# Fitting a nanobody to the charged strands of ThiS

How do you cover hydrophobic side chains that lie among lysines and carboxylates without burying an unpaired charge? That was the problem posed by this site on the thiamine biosynthesis protein ThiS from Methanosphaera, where isoleucines and charged residues share a set of strands and loops. All structures and outcomes here were computed predictions, and none was tested experimentally.

Target sequence: MTIKLINKKDIKDIEISENTTIADILKKEEIPIETVVVKLNGDTVTEDEKVKNGDELEIIKVIYGG

Starting nanobody: EVQLVESGGGLVQPGGSLTLSCAASGFTDNDYILAWYRQAPGKKRELVAGISVGGNAVYADSVKGRFTISRDNAKNSVYLQMNSLRAEDTAVYYCAAFEYDESNPYGYYVYWGQGTLVTVSS

Predicted structure:
């Protein structure tokens, strides 16, 4: 099954297995969890959320203010 | 001001074809994601197809092999070629643009067109 990953200026399919969490996807994409906020189908969620086939995941870089 | 204007919707028979167009204006460059979404009555809006500035395209499973997204960066336009249309493709189709901005706490400015109706019926 696949999801649509939106990261910066690119959109792509990524292949995932059942019970995959957003944290698993961030690890696979080599994105440190503490550097981003994520939206799943337009909703801000935590990285513990599981994804489903066809879900739309947006990766948003956190603006670090110190 | 960013504007997205869709066109090309209409009534078509099952098995038919239709081309949707979306003209984007107000952007300073072409470096944004363009997409087509659709919303059928009583259903959530869903992604149909998306395309990066470099031409990499993605599709919903339900439309793969039948629909083709393309973009013309010189005209700031995105197109959706819809072939082998089915009754379940009936929906309002929306053009969307995702403009990434690292200074925006929400990550993206997302722009939507007003929609164009596609009806697939005998």
């Amino acid at each position: 099954m696949t999801i649509k990953l939106i990261n910066k200026k690119d959109i792509k399919d990524i292949e995932i297995s059942e019970n995959t969490t957003i944290a698993d996807i961030l690890k696979k994409e080599e994105i440190p969890i503490e550097t981003v906020v994520v939206k799943l189908n337009g909703d801000t969620v935590t990285e513990d959320e599981k994804v489903k086939n066809g879900d739309e995941l947006e990766i948003i870089k956190v603006i670090y203010g110190g | 001001e960013v504007q997205l204007v869709e066109s090309g919707g209409g009534l078509v028979q099952p098995g038919g074809s239709l081309t949707l167009s979306c003209a984007a204006s107000g952007f300073t460059d072409n470096d944004y994601i363009l997409a087509w979404y659709r919303q059928a009555p009583g259903k959530k809006r869903e992604l149909v197809a998306g395309i990066s500035v470099g031409g990499n395209a993605v599709y919903a499973d339900s439309v793969k092999g039948r629909f083709t997204i393309s973009r013309d960066n010189a005209k700031n336009s995105v197109y959706l070629q819809m072939n082998s249309l089915r009754a379940e493709d009936t929906a309002v189709y929306y053009c969307a643009a995702f403009e990434y901005d690292e200074s925006n706490p929400y990550g993206y400015y997302v722009y939507w067109g007003q929609g164009t109706l596609v009806t697939v019926s005998s």

Numbering runs sequentially along each chain, without an antibody scheme. At the start, the binder's CDR1 met target Lys9 to Ile11, CDR2 lay along Asp10 to Asp13, and CDR3 rested on Ile6 and Lys8. Framework residues reached target Lys4, Asn53 and Glu56. Each round mutated the running best nanobody and was compared with it, and only improvements were carried forward.

## Round 1: p.Tyr100Gln and p.Ser103Phe

In CDR3, Tyr100 lay against target Lys8, and Ser103 grazed target Ile63. The pair was expected to hurt. No reliable binding geometry emerged. Losing a ring against the lysine's aliphatic stem may have mattered, but neither mutation was tested alone.

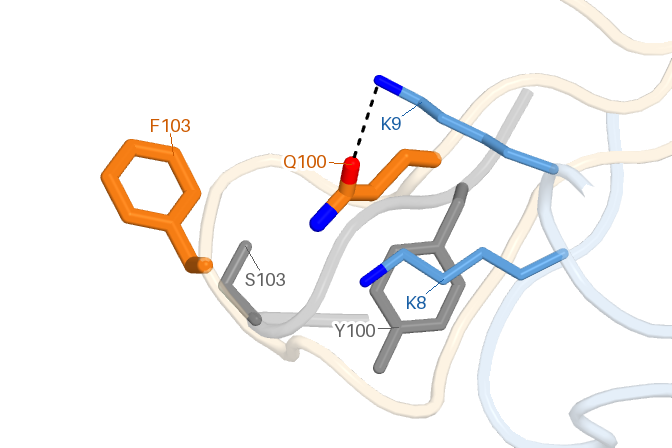
p.Tyr100Gln and p.Ser103Phe with target Lys8 and Lys9 in blue, old side chains in gray and new ones in orange, the old binder overlaid on the new pose. Only one of the repeated predictions is pictured each time, with dashes for its possible hydrogen bonds; the text counts only contacts that most of the models share.

## Round 2: p.Gly50Asp and p.Ile51Leu

Both CDR2 residues had only marginal contact with target Ile11. Replacing them was expected to hurt, and the nanobody's placement became uncertain. A carboxylate beside an isoleucine could be costly to desolvate, although the leucine may also have contributed.

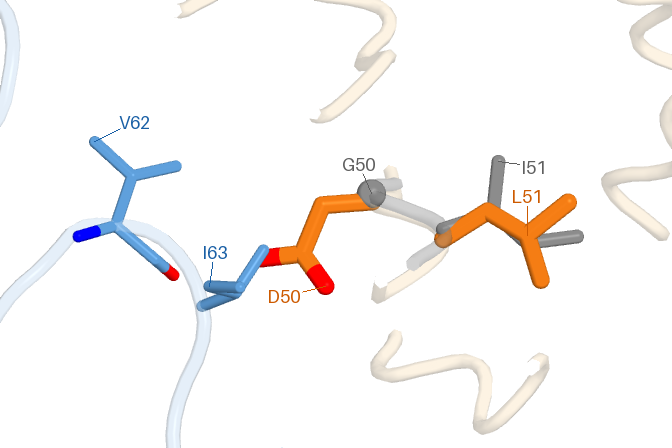
p.Gly50Asp and p.Ile51Leu with target Val62 and Ile63, the old binder overlaid on the new pose.

## Round 3: p.Tyr100Trp, p.Ser103Tyr and p.Pro105Phe

Within CDR3, Tyr100 rested on target Lys8, while Ser103 and Pro105 brushed Ile63 and Ile60, respectively. The predicted effect was neutral, so the running best stayed. Trp100 covered target Lys8, Ile60 and Lys61, Phe105 met Ile63, and Tyr103 found no steady partner. Binder Tyr108 also gained a hydrogen bond to the target Asn7 backbone. The contacts did not explain why these additions brought no benefit.

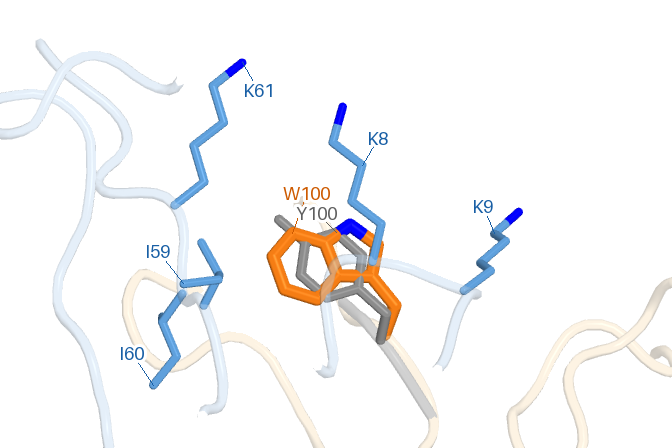
p.Tyr100Trp with target Lys8, Lys9, Ile59, Ile60 and Lys61.

## Round 4: p.Pro105Ile and p.Gly107Val

Pro105 and Gly107 in CDR3 each skimmed target Ile60. These mutations were expected to hurt, and they left no dependable pose. Proline and glycine have unusual backbone preferences, so two beta-branched replacements may have reshaped the loop.

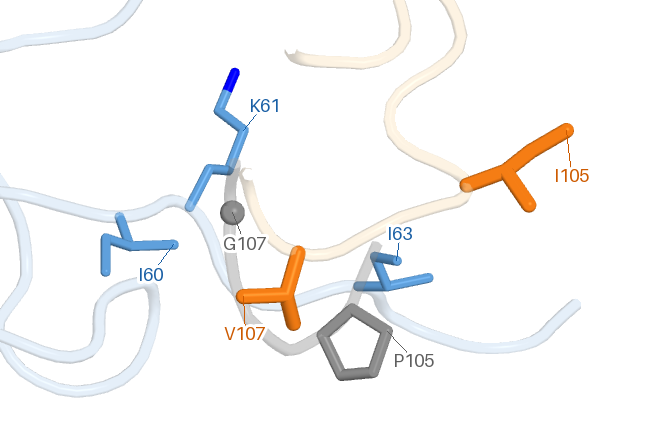
p.Pro105Ile and p.Gly107Val with target Ile60, Lys61 and Ile63, the old binder overlaid on the new pose.

## Round 5: p.Asn56Ile and p.Tyr106Glu

CDR2 Asn56 hydrogen-bonded to the target Ile11 backbone, and CDR3 Tyr106 lightly touched target Lys39 and Ile60. Together, the mutations were expected to hurt. The complex could not be modelled with confidence. Losing either the amide's hydrogen bond or the aromatic surface was a plausible cause.

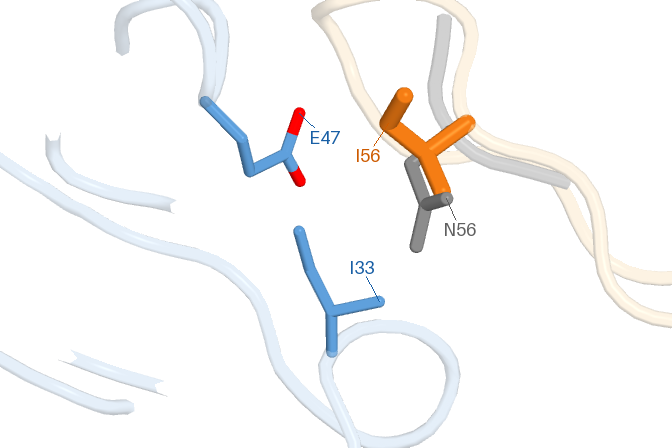
p.Asn56Ile with target Ile33 and Glu47, the old binder overlaid on the new pose.

## Round 6: p.Tyr108Asn

CDR3 Tyr108 pressed against target Ile6 and Lys8 and hydrogen-bonded to the Lys8 backbone. This single mutation was expected to help and entered the running best. Asn108 kept the hydrogen bond while giving up the packing, which suggested that a compact polar group suited this spot better than a bulky ring.

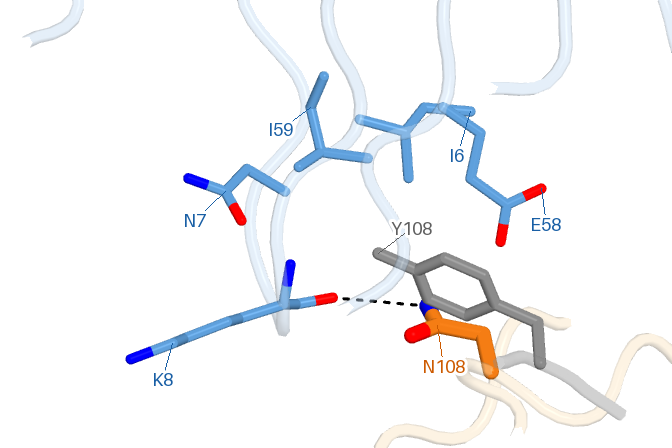
p.Tyr108Asn with target Ile6, Asn7, Lys8, Glu58 and Ile59.

## Round 7: p.Gly50Pro and p.Phe98Tyr

CDR2 Gly50 just reached target Ile11, while CDR3 Phe98 sat on target Ile6. The combination was expected to hurt badly. No credible pose remained. Proline may have distorted the binder's strand, or the added hydroxyl may have lacked room.

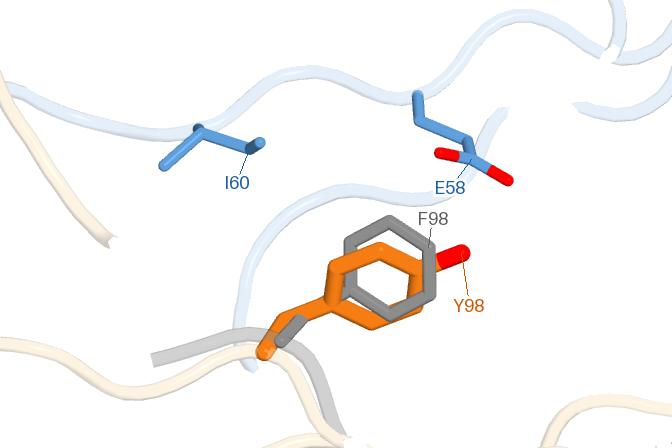
p.Phe98Tyr with target Glu58 and Ile60, the old binder overlaid on the new pose.

## Round 8: p.Ser52Ile and p.Gly107Asp

CDR2 Ser52 hydrogen-bonded to the target Ile11 backbone, and CDR3 Gly107 grazed target Ile60. Changing both was expected to hurt severely, and the binding geometry was unresolved. Each mutation enlarged a small residue close to the target, making crowding a possible explanation.

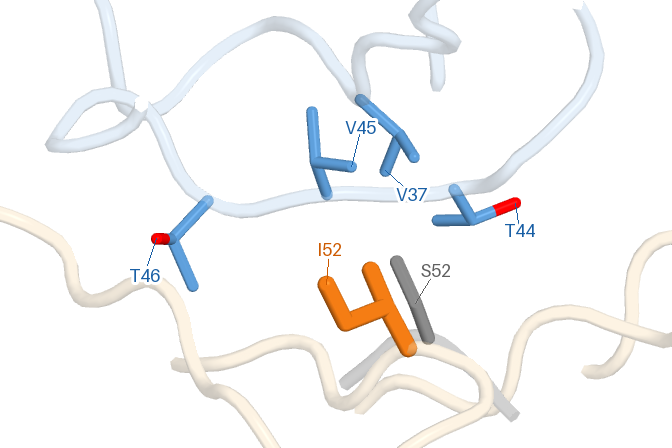
p.Ser52Ile with target Val37, Thr44, Val45 and Thr46, the old binder overlaid on the new pose.

## Round 9: p.Ala57Thr and p.Val110Thr

Neither CDR2 Ala57 nor CDR3 Val110 had a steady target contact. The two threonines were expected to help, and both were kept. Thr57 still had no partner, while Thr110 brushed target Glu58. Binder Asn108 moved its hydrogen bond from the backbone of target Lys8 to that of Lys61 and settled against Ile60, and binder Ser52 lost its bond to Ile11. The benefit may therefore have been indirect, through a repositioned CDR3.

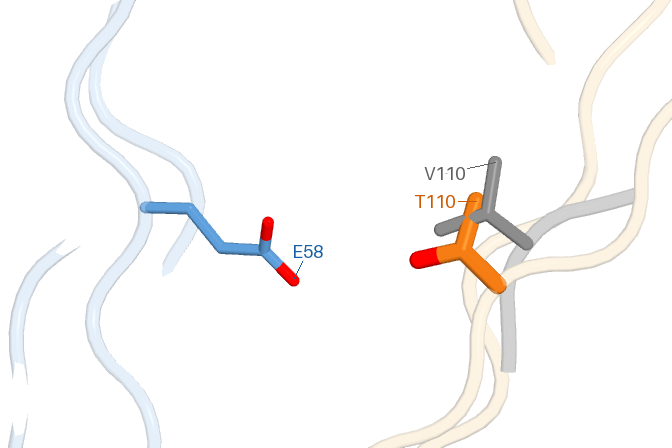
p.Val110Thr with target Glu58.

## Round 10: p.Ile33Pro and p.Pro105Thr

CDR1 Ile33 lay across target Lys9, Asp10 and Ile11, and CDR3 Pro105 shared a main-chain hydrogen bond with target Ile63. This pair was expected to hurt greatly. No trustworthy pose was found, perhaps because CDR1 lost packing or because adding one proline and removing another altered both loops.

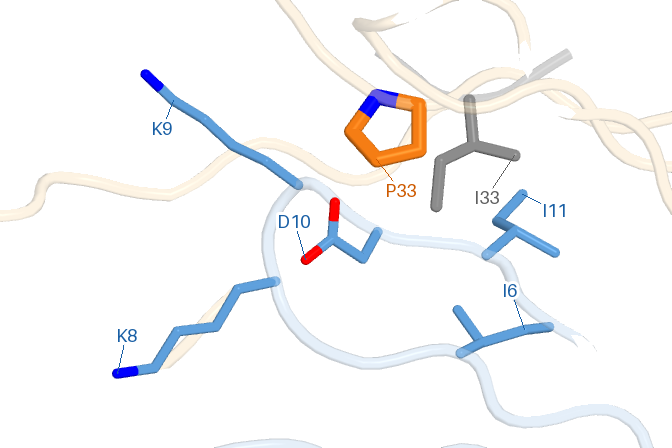
p.Ile33Pro with target Ile6 and Lys8 to Ile11.

## Round 11: p.Ile33Val and p.Glu102Met

Ile33 covered target Lys9 to Ile11, while CDR3 Glu102 made glancing contact with target Ile63. The mutations were expected to hurt considerably, and placement was again uncertain. Two large setbacks involving Ile33 suggested that its full shape mattered, though each included a second mutation.

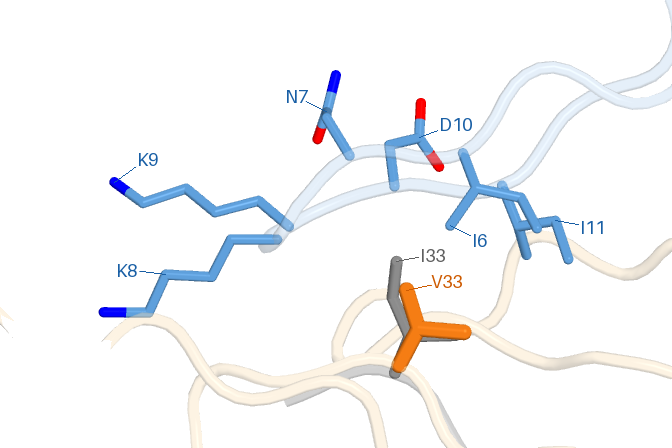
p.Ile33Val with target Ile6 to Ile11.

## Round 12: p.Asn56Ser, p.Phe98His and p.Glu99Asp

CDR2 Asn56 bonded to the target Ile11 backbone. In CDR3, Phe98 leaned on target Ile6 and Glu58, and Glu99 had no stable partner. The trio was expected to help and was carried forward. Ser56 only grazed Ile11, His98 retained the Ile6 contact, and Asp99 remained unengaged. A smaller, polar ring may have suited the neighbouring target glutamates, but its contribution was not isolated.

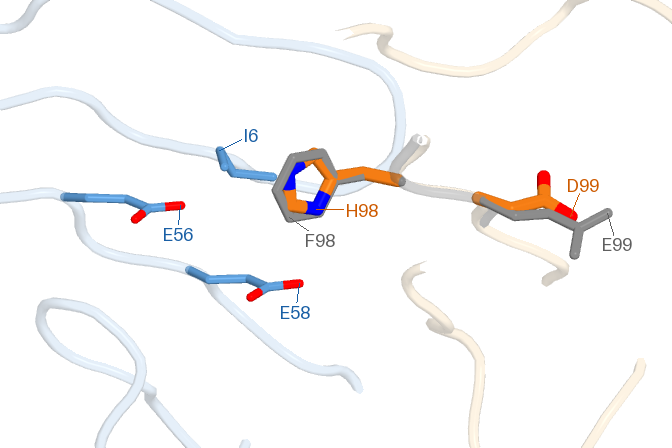
p.Phe98His and p.Glu99Asp with target Ile6, Glu56 and Glu58.

## Round 13: p.Val53Ser and p.Asn104Val

CDR2 Val53 and CDR3 Asn104 made no lasting contact with the target. Their replacements were expected to help and joined the running best. Ser53 still had no partner, and Val104 only skimmed target Tyr64, so the contacts offered little explanation.

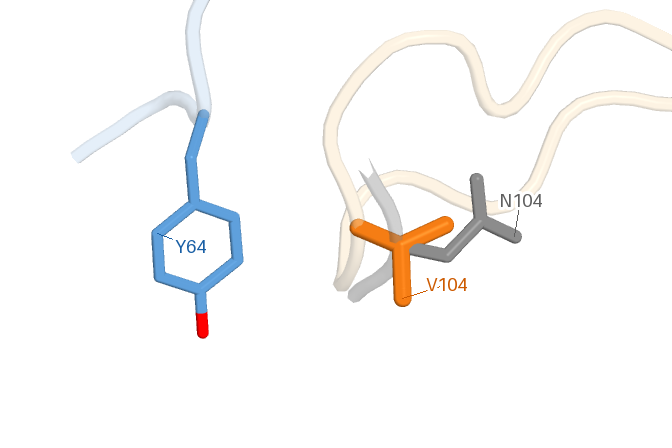
p.Asn104Val with target Tyr64.

## Round 14: p.His98Arg and p.Pro105His

In CDR3, His98 rested on target Ile6, and Pro105 brushed target Lys61, Val62 and Tyr64. These mutations were expected to hurt badly. Arg98 kept the Ile6 contact and formed salt bridges with target Glu56 and Glu58, while His105 made a main-chain hydrogen bond with Ile63. However, binder Tyr100 and Tyr106 lost their packing against target Lys61 and Val62, respectively. Disturbing the loop may have cost more than the ion pairs returned.

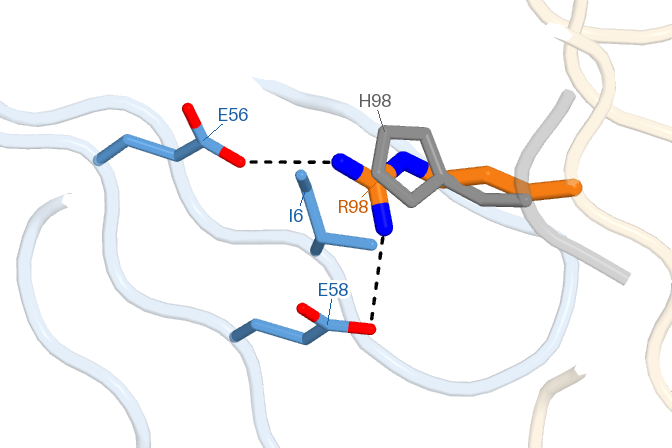
p.His98Arg with target Ile6, Glu56 and Glu58.

## Round 15: p.His98Trp

Here His98, which contacted target Ile6, was changed alone. Tryptophan was expected to hurt severely. It still lay against Ile6, so the contacts did not explain the drop. A size limit seemed plausible, consistent with the setbacks that included tyrosine and arginine here.

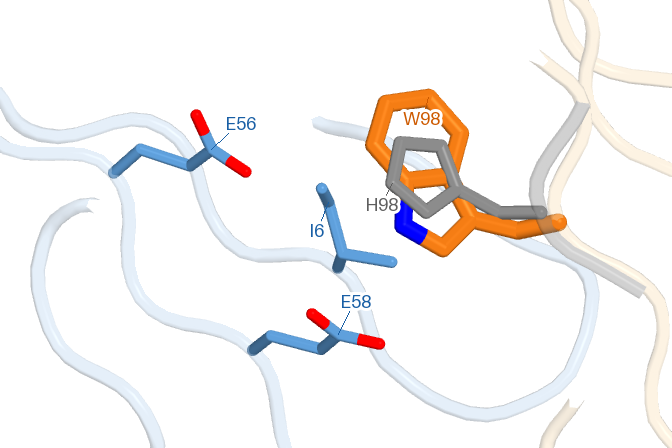
p.His98Trp with target Ile6, Glu56 and Glu58.

## Round 16: p.Val104Ile

CDR3 Val104 lightly touched target Tyr64. Adding one methylene group was expected to hurt. Ile104 grazed target Lys61 instead, binder Tyr100 lost its packing on Lys61, and binder Asn108 lost both its Ile60 contact and its bond to the Lys61 backbone. The extra bulk appeared to unsettle other parts of the loop.

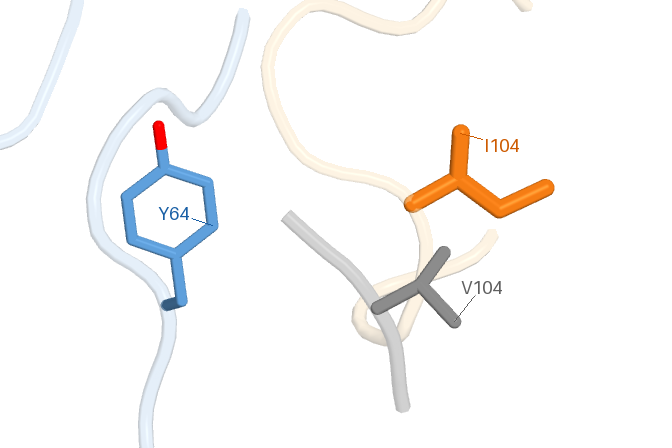
p.Val104Ile with target Tyr64.

## Round 17: p.Gly50Glu, p.Tyr59Thr and p.Glu102Ala

In CDR2, Gly50 skimmed target Ile11, and the Tyr59 backbone hydrogen-bonded to target Lys4. CDR3 Glu102 brushed target Tyr64 and Gly65. The set was expected to hurt greatly and gave no reliable pose. Every round that replaced Gly50 had fared poorly, hinting at limited space there, although that position was never changed alone.

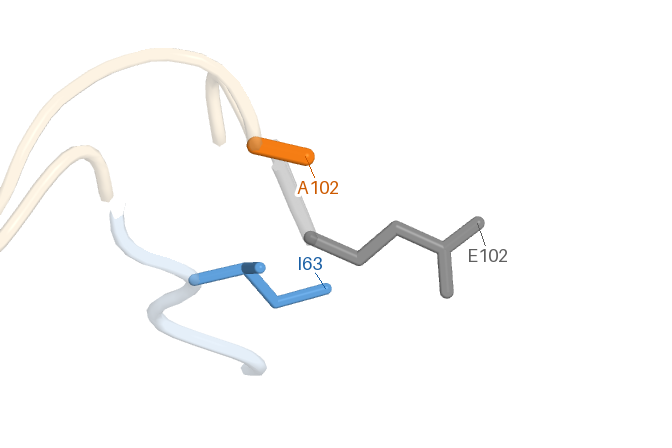
p.Glu102Ala with target Ile63, the old binder overlaid on the new pose.

## The overall best design

The running best after round 13 finished on top, carrying p.Val53Ser, p.Asn56Ser, p.Ala57Thr, p.Phe98His, p.Glu99Asp, p.Asn104Val, p.Tyr108Asn and p.Val110Thr. Together these were expected to help greatly relative to the start, though the interface was predicted with only moderate confidence.

Final nanobody: EVQLVESGGGLVQPGGSLTLSCAASGFTDNDYILAWYRQAPGKKRELVAGISSGGSTVYADSVKGRFTISRDNAKNSVYLQMNSLRAEDTAVYYCAAHDYDESVPYGNYTYWGQGTLVTVSS

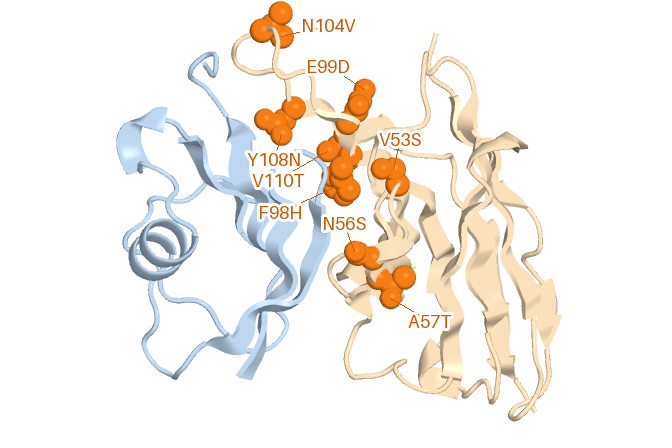
The final complex, with the target pale blue, the binder pale orange and side chains that differ from the start as orange spheres.

## What this target wants from a binder

The predictions favored keeping the original anchors. Binder Asp31 paired with target Lys9, Ile33 covered Lys9 to Ile11, and Val58 lay against Lys4 and Ile11 to Asp13. Binder Tyr37 and Asp61 hydrogen-bonded to target Glu56 and Asn53, respectively, while binder Leu47 and the Tyr59 backbone engaged Lys4.

In CDR3, they favored a compact ring such as histidine at 98 against target Ile6, valine over isoleucine at 104, and a small amide at 108 that could reach the target backbone. Aromatic residues completed the surface, with Tyr100 against target Lys8, Lys9 and Lys61, and Tyr106 against Val62.

The predictions disfavored extra bulk at binder positions 98 and 104 and, less certainly, replacing Ile33, Gly50, Pro105 or Gly107. Added aromatic packing or salt bridges did not guarantee better predicted binding, and the gains came mostly with small or polar replacements.